The target was a plasmid stabilization protein from Pasteurellaceae.

Target sequence: MPKAVRLTSKARSNIQEILQNVVEFTGWASSGEKLLREFQEQFDLIGFVPKAGKAGIIAGTREVFCRSYRIVYREYDEFVEITTILHSRRKYP

Starting antibody Fv, with its heavy chain (HC) and light chain (LC) each numbered sequentially: VH: QVQLVQSGAEVKKPGSSVKVSCKASGGTYKLYEDHWVRQAPGQGLEWIGRIISLIDWINYNQKFKGRATITADKSTSTAYMELSSLRSEDTAVYYCARGDLRKEISRFYWGQGTLVTVSS VL: QIQLTQSPSSLSASVGDRVTITCSASSSIKFSYWYQQKPGKAPKAWIYYTDNLASGVPSRFSGSGSGTDYTLTISSLQPEDFATYYCQQDHYYPLTFGGGTKVEIK

Co-folded model of the target and the binder:
Amino acid sequence: MPKAVRLTSKARSNIQEILQNVVEFTGWASSGEKLLREFQEQFDLIGFVPKAGKAGIIAGTREVFCRSYRIVYREYDEFVEITTILHSRRKYP
Amino acid sequence: QVQLVQSGAEVKKPGSSVKVSCKASGGTYKLYEDHWVRQAPGQGLEWIGRIISLIDWINYNQKFKGRATITADKSTSTAYMELSSLRSEDTAVYYCARGDLRKEISRFYWGQGTLVTVSS
Amino acid sequence: QIQLTQSPSSLSASVGDRVTITCSASSSIKFSYWYQQKPGKAPKAWIYYTDNLASGVPSRFSGSGSGTDYTLTISSLQPEDFATYYCQQDHYYPLTFGGGTKVEIK
């Protein structure tokens, strides 16, 4: 059974900002949808294989990448929690 | 298939608020969007806004920003639209419509509509 | 905001007629979408991505277009096709609909 994947409030806000920026850059209402599908594919991967991500910069976290976006998560016994999503050129932590 | 059932008709006084619900049942993919569209008597369709419930990302038609509030409860698969400061020109049938966001599947399912009458 | 102008606003036609409805956008859009609505009923998805028929839509319907000009065509009108048809765009916010084309029996 894959683990449930949860998004923190911060991760949701990160995705919203990223998608809003993409829509503003392209001028297309639909341009963020492809990126959102790609994020969801990574979330599904994390649920199936929680240890797929490399050890994160912050202890206790793991990271996967979608395009040039860093997806940071923690594994718990019953679920995986996505805590932060940011462009890899941004400072992190 | 997905079925959308909306809350019942409402009669409201000017200046009040209405909250319409839209509950989905059936095989819903987790990445979906819920739209709100209204139709005044004898008139065409007008888009109010949309929510993507996975991430609580909401886009409003600017005409309704400040009066419309779109929310959702993922645990019950229910979307909500609240319209405040009602006027007689807000009398309309309010529809919810759900779209599956998978790349290879693009279809909208519509609720039955909710008549909101704002009587002077 | 993108204005979608449908033409004609209404038409009368006989069973068996070929019917063409046009939708003109004020700026270039990527796709058109079409909905059929009968009185007292919710709209039904009819055509998506300009030329794909929604599930259950008869093959006598077709869609075409690009840029600013899009069409819905019924090759041989049937009694059940009398309805109002709306075009819609999702390229720019706010999402907008055409004013509708009412197809009536002659």

Every structure and binding outcome here is a prediction drawn from a modelled interface, and none was measured.

Trial 1 made HC I55R, and the modelled interface deteriorated sharply. In CDR-H2, HC I55 had rested against target I15 and L36 and formed a backbone hydrogen bond to target Q16. With arginine, the antibody could not be placed reliably, so its contacts were unknown. A long, charged side chain was probably a poor match for this hydrophobic patch. The starting sequence remained the working design.

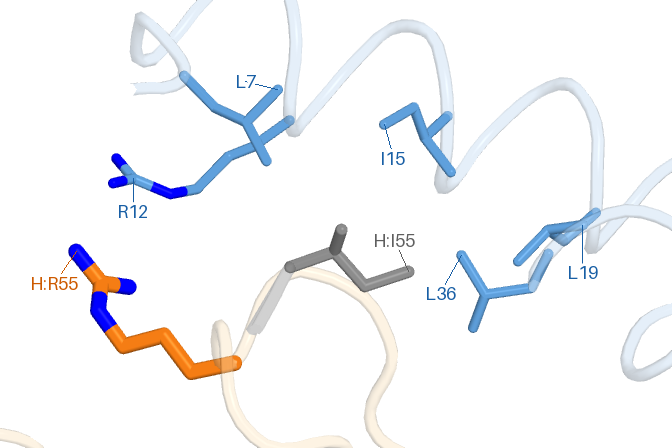
HC I55R laid onto the earlier design's pose, with the old side chain in gray, the new one in orange and target L7, R12, I15, L19 and L36 in blue. Each close-up shows one of several predicted models, with close polar atoms joined by dashes; only those that persist from model to model count as bonds in the text.

Trial 2 made LC K30R, which improved the modelled interface. The CDR-L1 lysine had only grazed target W28, whereas arginine packed against it, although HC I55 lost its contact with target L36. Arginine kept the positive charge and added a flat guanidinium group, which may have lain more comfortably against the indole ring. The mutation entered the working design.

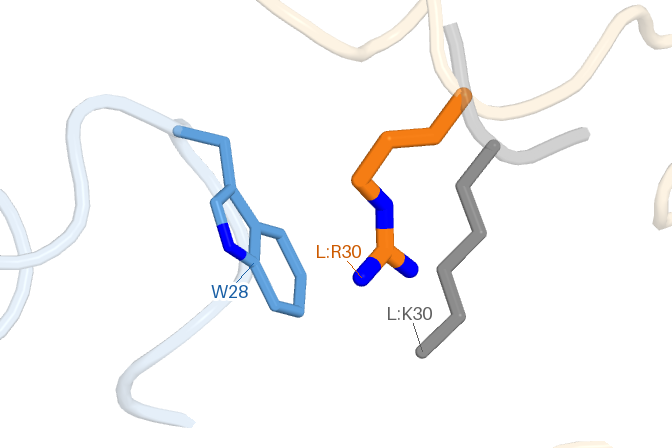
LC K30R beside target W28.

In trial 3, HC L101R caused a large deterioration of the modelled interface. The CDR-H3 leucine had leaned on target E33 and made a backbone hydrogen bond to target R37. Arginine exchanged these for a salt bridge with target D44. Elsewhere, HC L54, HC E104 and LC D90 gained packing against target F43, R37 and S30 respectively, while HC D56 lost its backbone hydrogen bond to target Q16. Such scattered changes suggested that the antibody had shifted, and that the new contacts did not repay those lost. Leucine was retained.

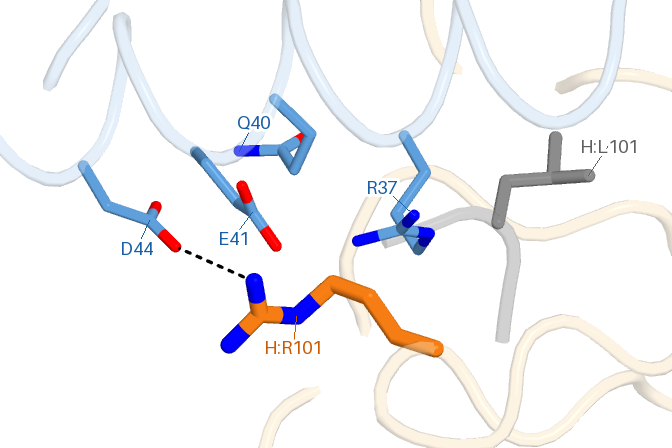
HC L101R near target R37, Q40, E41 and D44, with the old binder laid onto the new pose.

Trial 4 combined HC L31I/W57I/R102H, and the modelled interface deteriorated greatly. In the working design, HC L31 lay against target L36, R37 and Q40, HC W57 covered target Q16, L19 and Q20, and HC R102 had a backbone hydrogen bond to target R37. The variant had no dependable binding arrangement. Disturbing every heavy-chain CDR at once may have removed too much support, but no single mutation could be blamed, and none was kept.

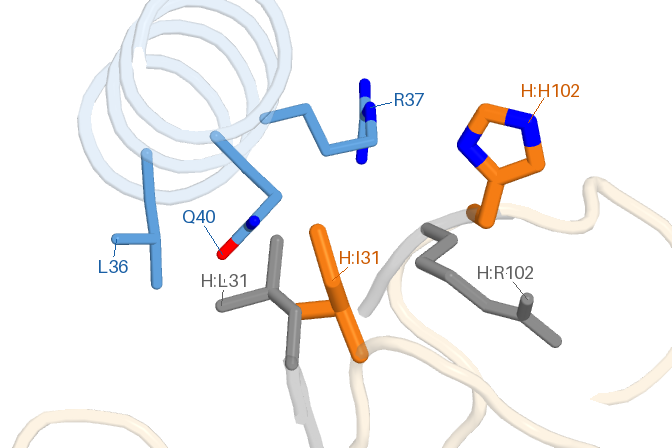
HC L31I/R102H with target L36, R37 and Q40.

With LC Y92I in trial 5, the modelled interface improved. The CDR-L3 tyrosine had packed against target G27, while isoleucine only brushed target G27 and A29. Across the interface, HC I55 regained its contact with target L36. The local contacts did not explain the gain, though the smaller side chain may have let the heavy chain settle more closely. The mutation joined LC K30R in the working design.

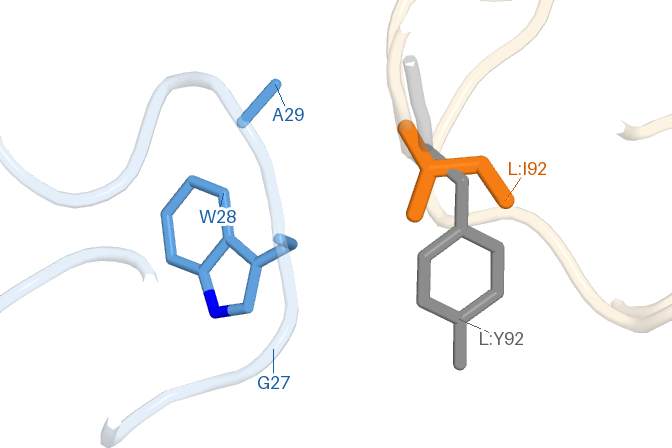
LC Y92I next to target G27, W28 and A29.

Trial 6 tested HC L31I alone, and the modelled interface deteriorated markedly. Isoleucine at this CDR-H1 position still met target R37 and Q40 but no longer reached target L36. HC R102 lost its backbone hydrogen bond to target R37, while HC K30 gained a salt bridge with target D44. Since leucine and isoleucine are isomers, shape was the likely cause: branching next to the backbone leaves less bulk at the tip of the side chain. The working design kept leucine.

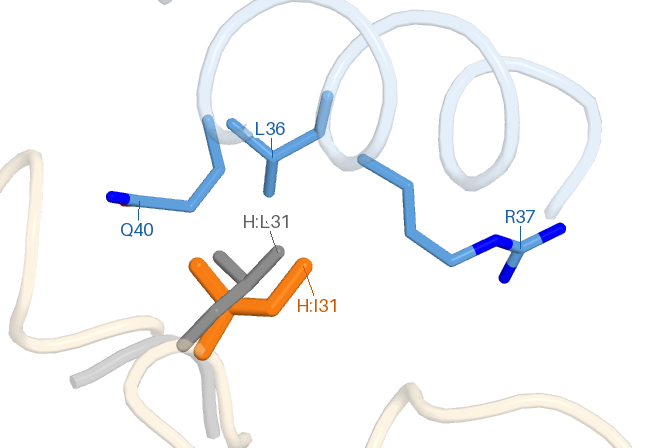
HC L31I with target L36, R37 and Q40.

The mutation in trial 7 was HC K103R, and the modelled interface deteriorated. The CDR-H3 lysine had formed a backbone hydrogen bond to target R37, but arginine made only glancing contact with that residue. The charge was unchanged, so the bulkier end group may have nudged the loop out of hydrogen-bonding position. The mutation was dropped.

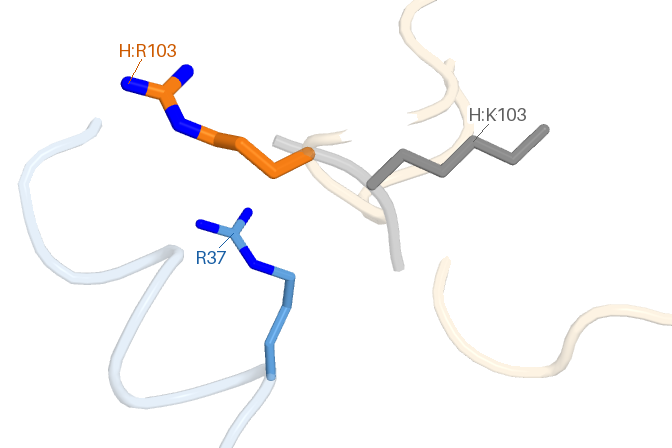
HC K103R beside target R37.

Trial 8 introduced HC L31A, with a steep deterioration of the modelled interface. Alanine retained contact with target Q40 but gave up target L36 and R37. HC L101 and HC R102 also lost their backbone hydrogen bonds to target R37, although HC I55 gained packing against target Q16. Together with the isoleucine result, this suggested that leucine both filled the space beside target L36 and helped hold target R37 where CDR-H3 could engage it. Leucine again stayed.

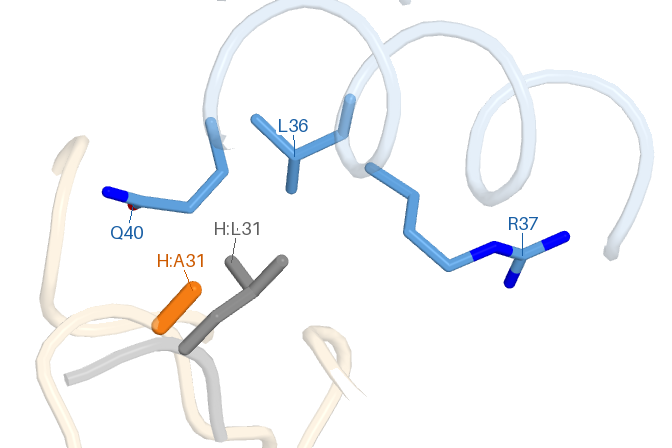
HC L31A with target L36, R37 and Q40.

In trial 9, LC H91D made the modelled interface deteriorate substantially. Like histidine, aspartate in CDR-L3 packed against target W28 and shared a backbone-to-backbone hydrogen bond with target A29. New contacts also appeared: a salt bridge from HC K30 to target D44, a hydrogen bond from LC R30 to target S30, and packing of LC I92 against target W28. Only the backbone hydrogen bond from HC R102 to target R37 disappeared, so the contacts did not readily explain the size of the decline. One possibility was the cost of stripping water from a carboxylate beside the tryptophan. The working design was unchanged.

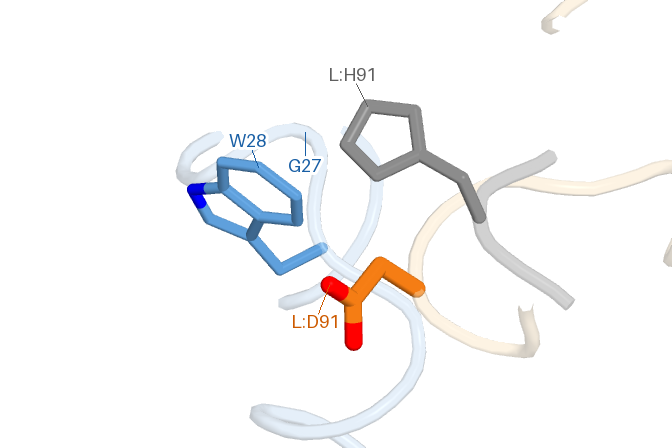
LC H91D near target G27 and W28.

Trial 10 made HC I55T, and the modelled interface deteriorated severely. Isoleucine had been nestled against target R12, I15 and L36, with its backbone hydrogen bond to target Q16. No trustworthy placement emerged for the variant. Threonine preserved the branching near the backbone but was smaller and polar, which suggested that branching alone could not satisfy this patch. Isoleucine was retained.

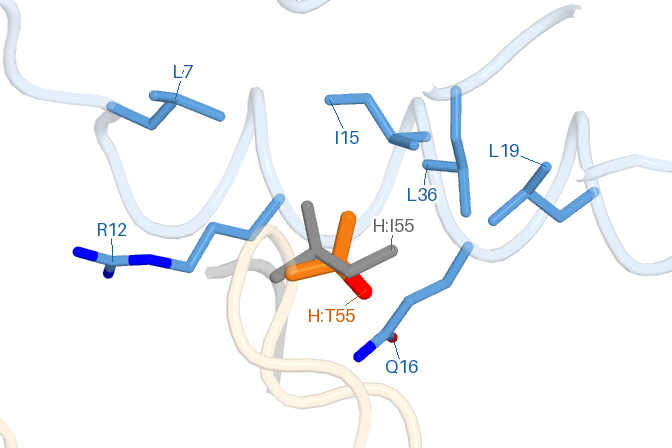
HC I55T among target L7, R12, I15, Q16, L19 and L36.

Trial 11 brought together HC I52Q/I55L and LC D90S, and the modelled interface deteriorated by a wide margin. Beforehand, HC I52 had contacted target L36, HC I55 had occupied the adjoining patch, and LC D90 had lightly touched target A29 and S30. The variant's position on the target was too uncertain to assign contacts. A polar glutamine and a reshaped hydrophobic side chain could each have spoiled the packing around target L36, but their effects could not be separated from each other or from the light-chain mutation. None was carried forward.

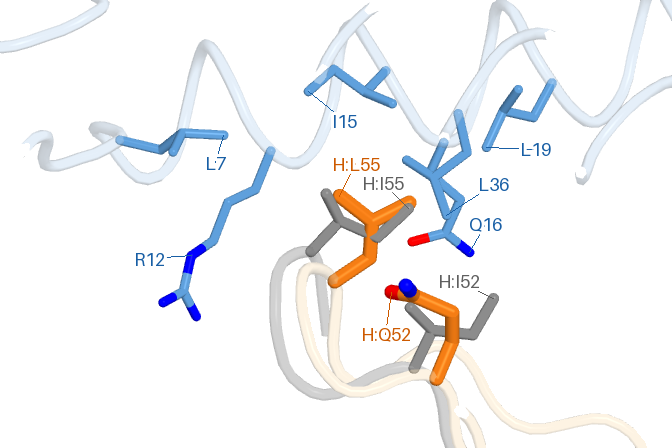
HC I52Q/I55L among target L7, R12, I15, Q16, L19 and L36.

Trial 12 brought together HC W57F/G99R and LC H91N, and the modelled interface improved. HC F57 covered target Q16, L19 and Q20, as tryptophan had. In CDR-H3, HC G99 had made no lasting contact, whereas arginine formed a salt bridge with target E33. LC N91 kept the backbone-to-backbone hydrogen bond with target A29 but ceased to pack against target W28, and HC I55 lost contact with target L36. The salt bridge was a plausible contributor, particularly because HC E33 lay close to target E33 and a positive charge could have eased their repulsion. No mutation was tested alone, however, so the credit belonged to the set, all of which entered the working design.

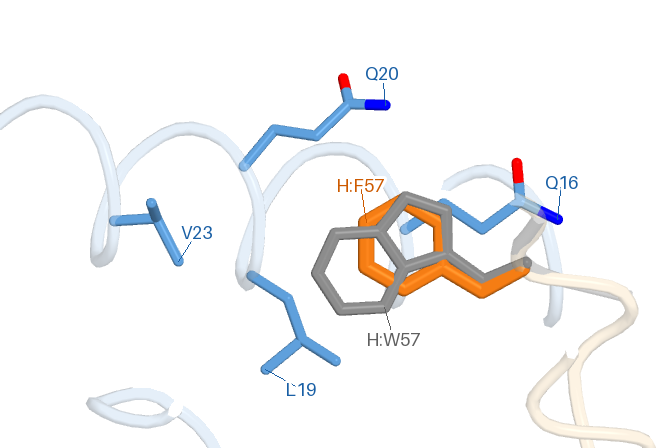
HC W57F with target Q16, L19, Q20 and V23.

With HC F57S in trial 13, the modelled interface deteriorated sharply. The CDR-H2 phenyl ring had spanned target Q16, L19 and Q20, but serine scarcely reached target Q16. HC L54 also came away from target L7, and HC L101 from target E33, while LC F31 gained packing against target W28. The ring probably supplied a broad contact along the helix that steadied the rest of the heavy chain. Phenylalanine stayed in the working design.

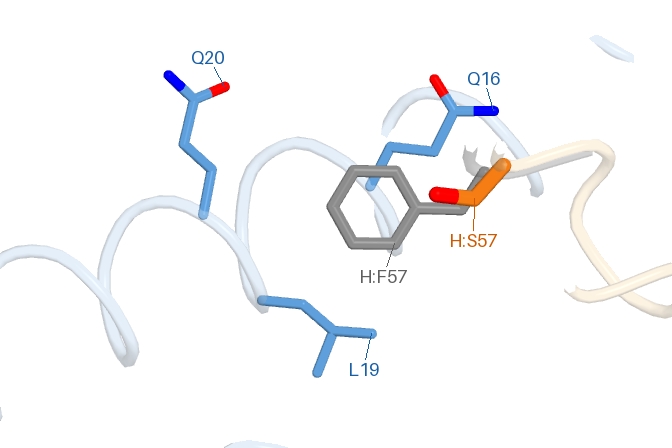
HC F57S with target Q16, L19 and Q20.

Trial 14 introduced HC I55D, which brought a large deterioration of the modelled interface. Isoleucine had lain against target R12 and I15 and made a backbone hydrogen bond to target Q16, while the variant found no convincing position. Although aspartate might in principle have paired with target R12, positive, neutral polar and negative replacements had now all fared badly. The simplest inference was that the site needed a nonpolar side chain. The mutation was discarded.

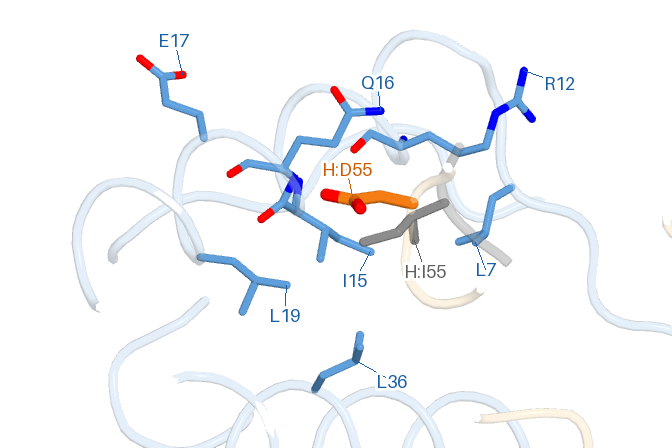
HC I55D laid onto the earlier design's pose, with target L7, R12, I15, Q16, E17, L19 and L36.

Trial 15 made HC F57Y, and the modelled interface deteriorated. Tyrosine kept the packing against target Q16, L19 and Q20, and LC D90 gained a hydrogen bond to target S30, so the contacts did not account for the decline. The added hydroxyl may have been partly buried without a partner. Keeping the ring cost less than removing it with serine had, but the working design retained phenylalanine.

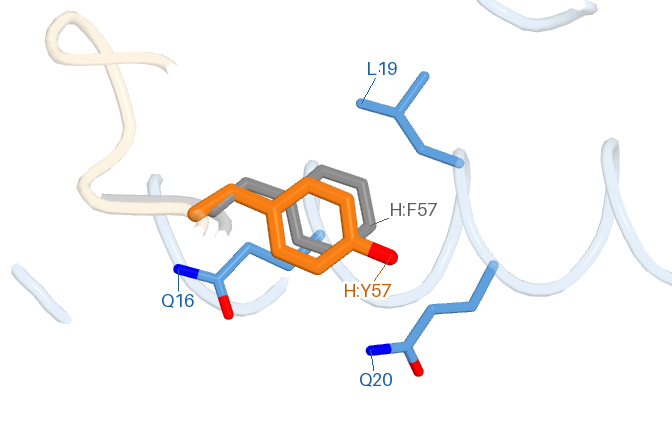
HC F57Y with target Q16, L19 and Q20.

The best design overall came from trial 12 and carried HC W57F/G99R and LC K30R/H91N/Y92I. Its modelled interface was greatly improved over the start and was predicted with confidence.

Final design: VH: QVQLVQSGAEVKKPGSSVKVSCKASGGTYKLYEDHWVRQAPGQGLEWIGRIISLIDFINYNQKFKGRATITADKSTSTAYMELSSLRSEDTAVYYCARRDLRKEISRFYWGQGTLVTVSS VL: QIQLTQSPSSLSASVGDRVTITCSASSSIRFSYWYQQKPGKAPKAWIYYTDNLASGVPSRFSGSGSGTDYTLTISSLQPEDFATYYCQQDNIYPLTFGGGTKVEIK

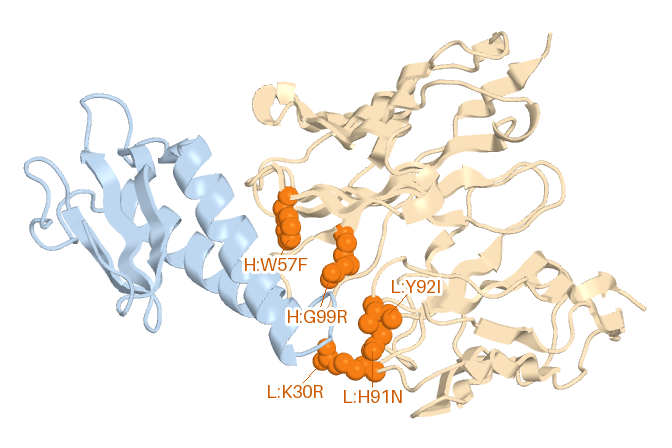
The whole final complex, with the target in pale blue, the binder in pale orange and the side chains that differ from the start as orange spheres.

Against this target, the predictions favored closely fitted nonpolar side chains on the helices. These were leucine at HC 31 against target L36, R37 and Q40, isoleucine at HC 55 against target R12 and I15, and an aromatic ring at HC 57 across target Q16, L19 and Q20, with phenylalanine preferred to tyrosine. HC I52 and HC L54 extended this surface to target L36 and L7. Around it, the best design had salt bridges from HC D56 to target R12 and from HC R99 to target E33, along with backbone hydrogen bonds from CDR-H2 to target Q16, CDR-H3 to target R37 and LC N91 to target A29. At the target loop around W28, the predictions favored arginine over lysine at LC 30 and isoleucine over tyrosine at LC 92. They disfavored polar or charged residues at HC 55, a shorter or differently branched residue at HC 31, serine at HC 57, aspartate at LC 91 and arginine at HC 101 or HC 103. Reaching target D44 with a salt bridge never compensated in variants that also loosened the hold on target R37.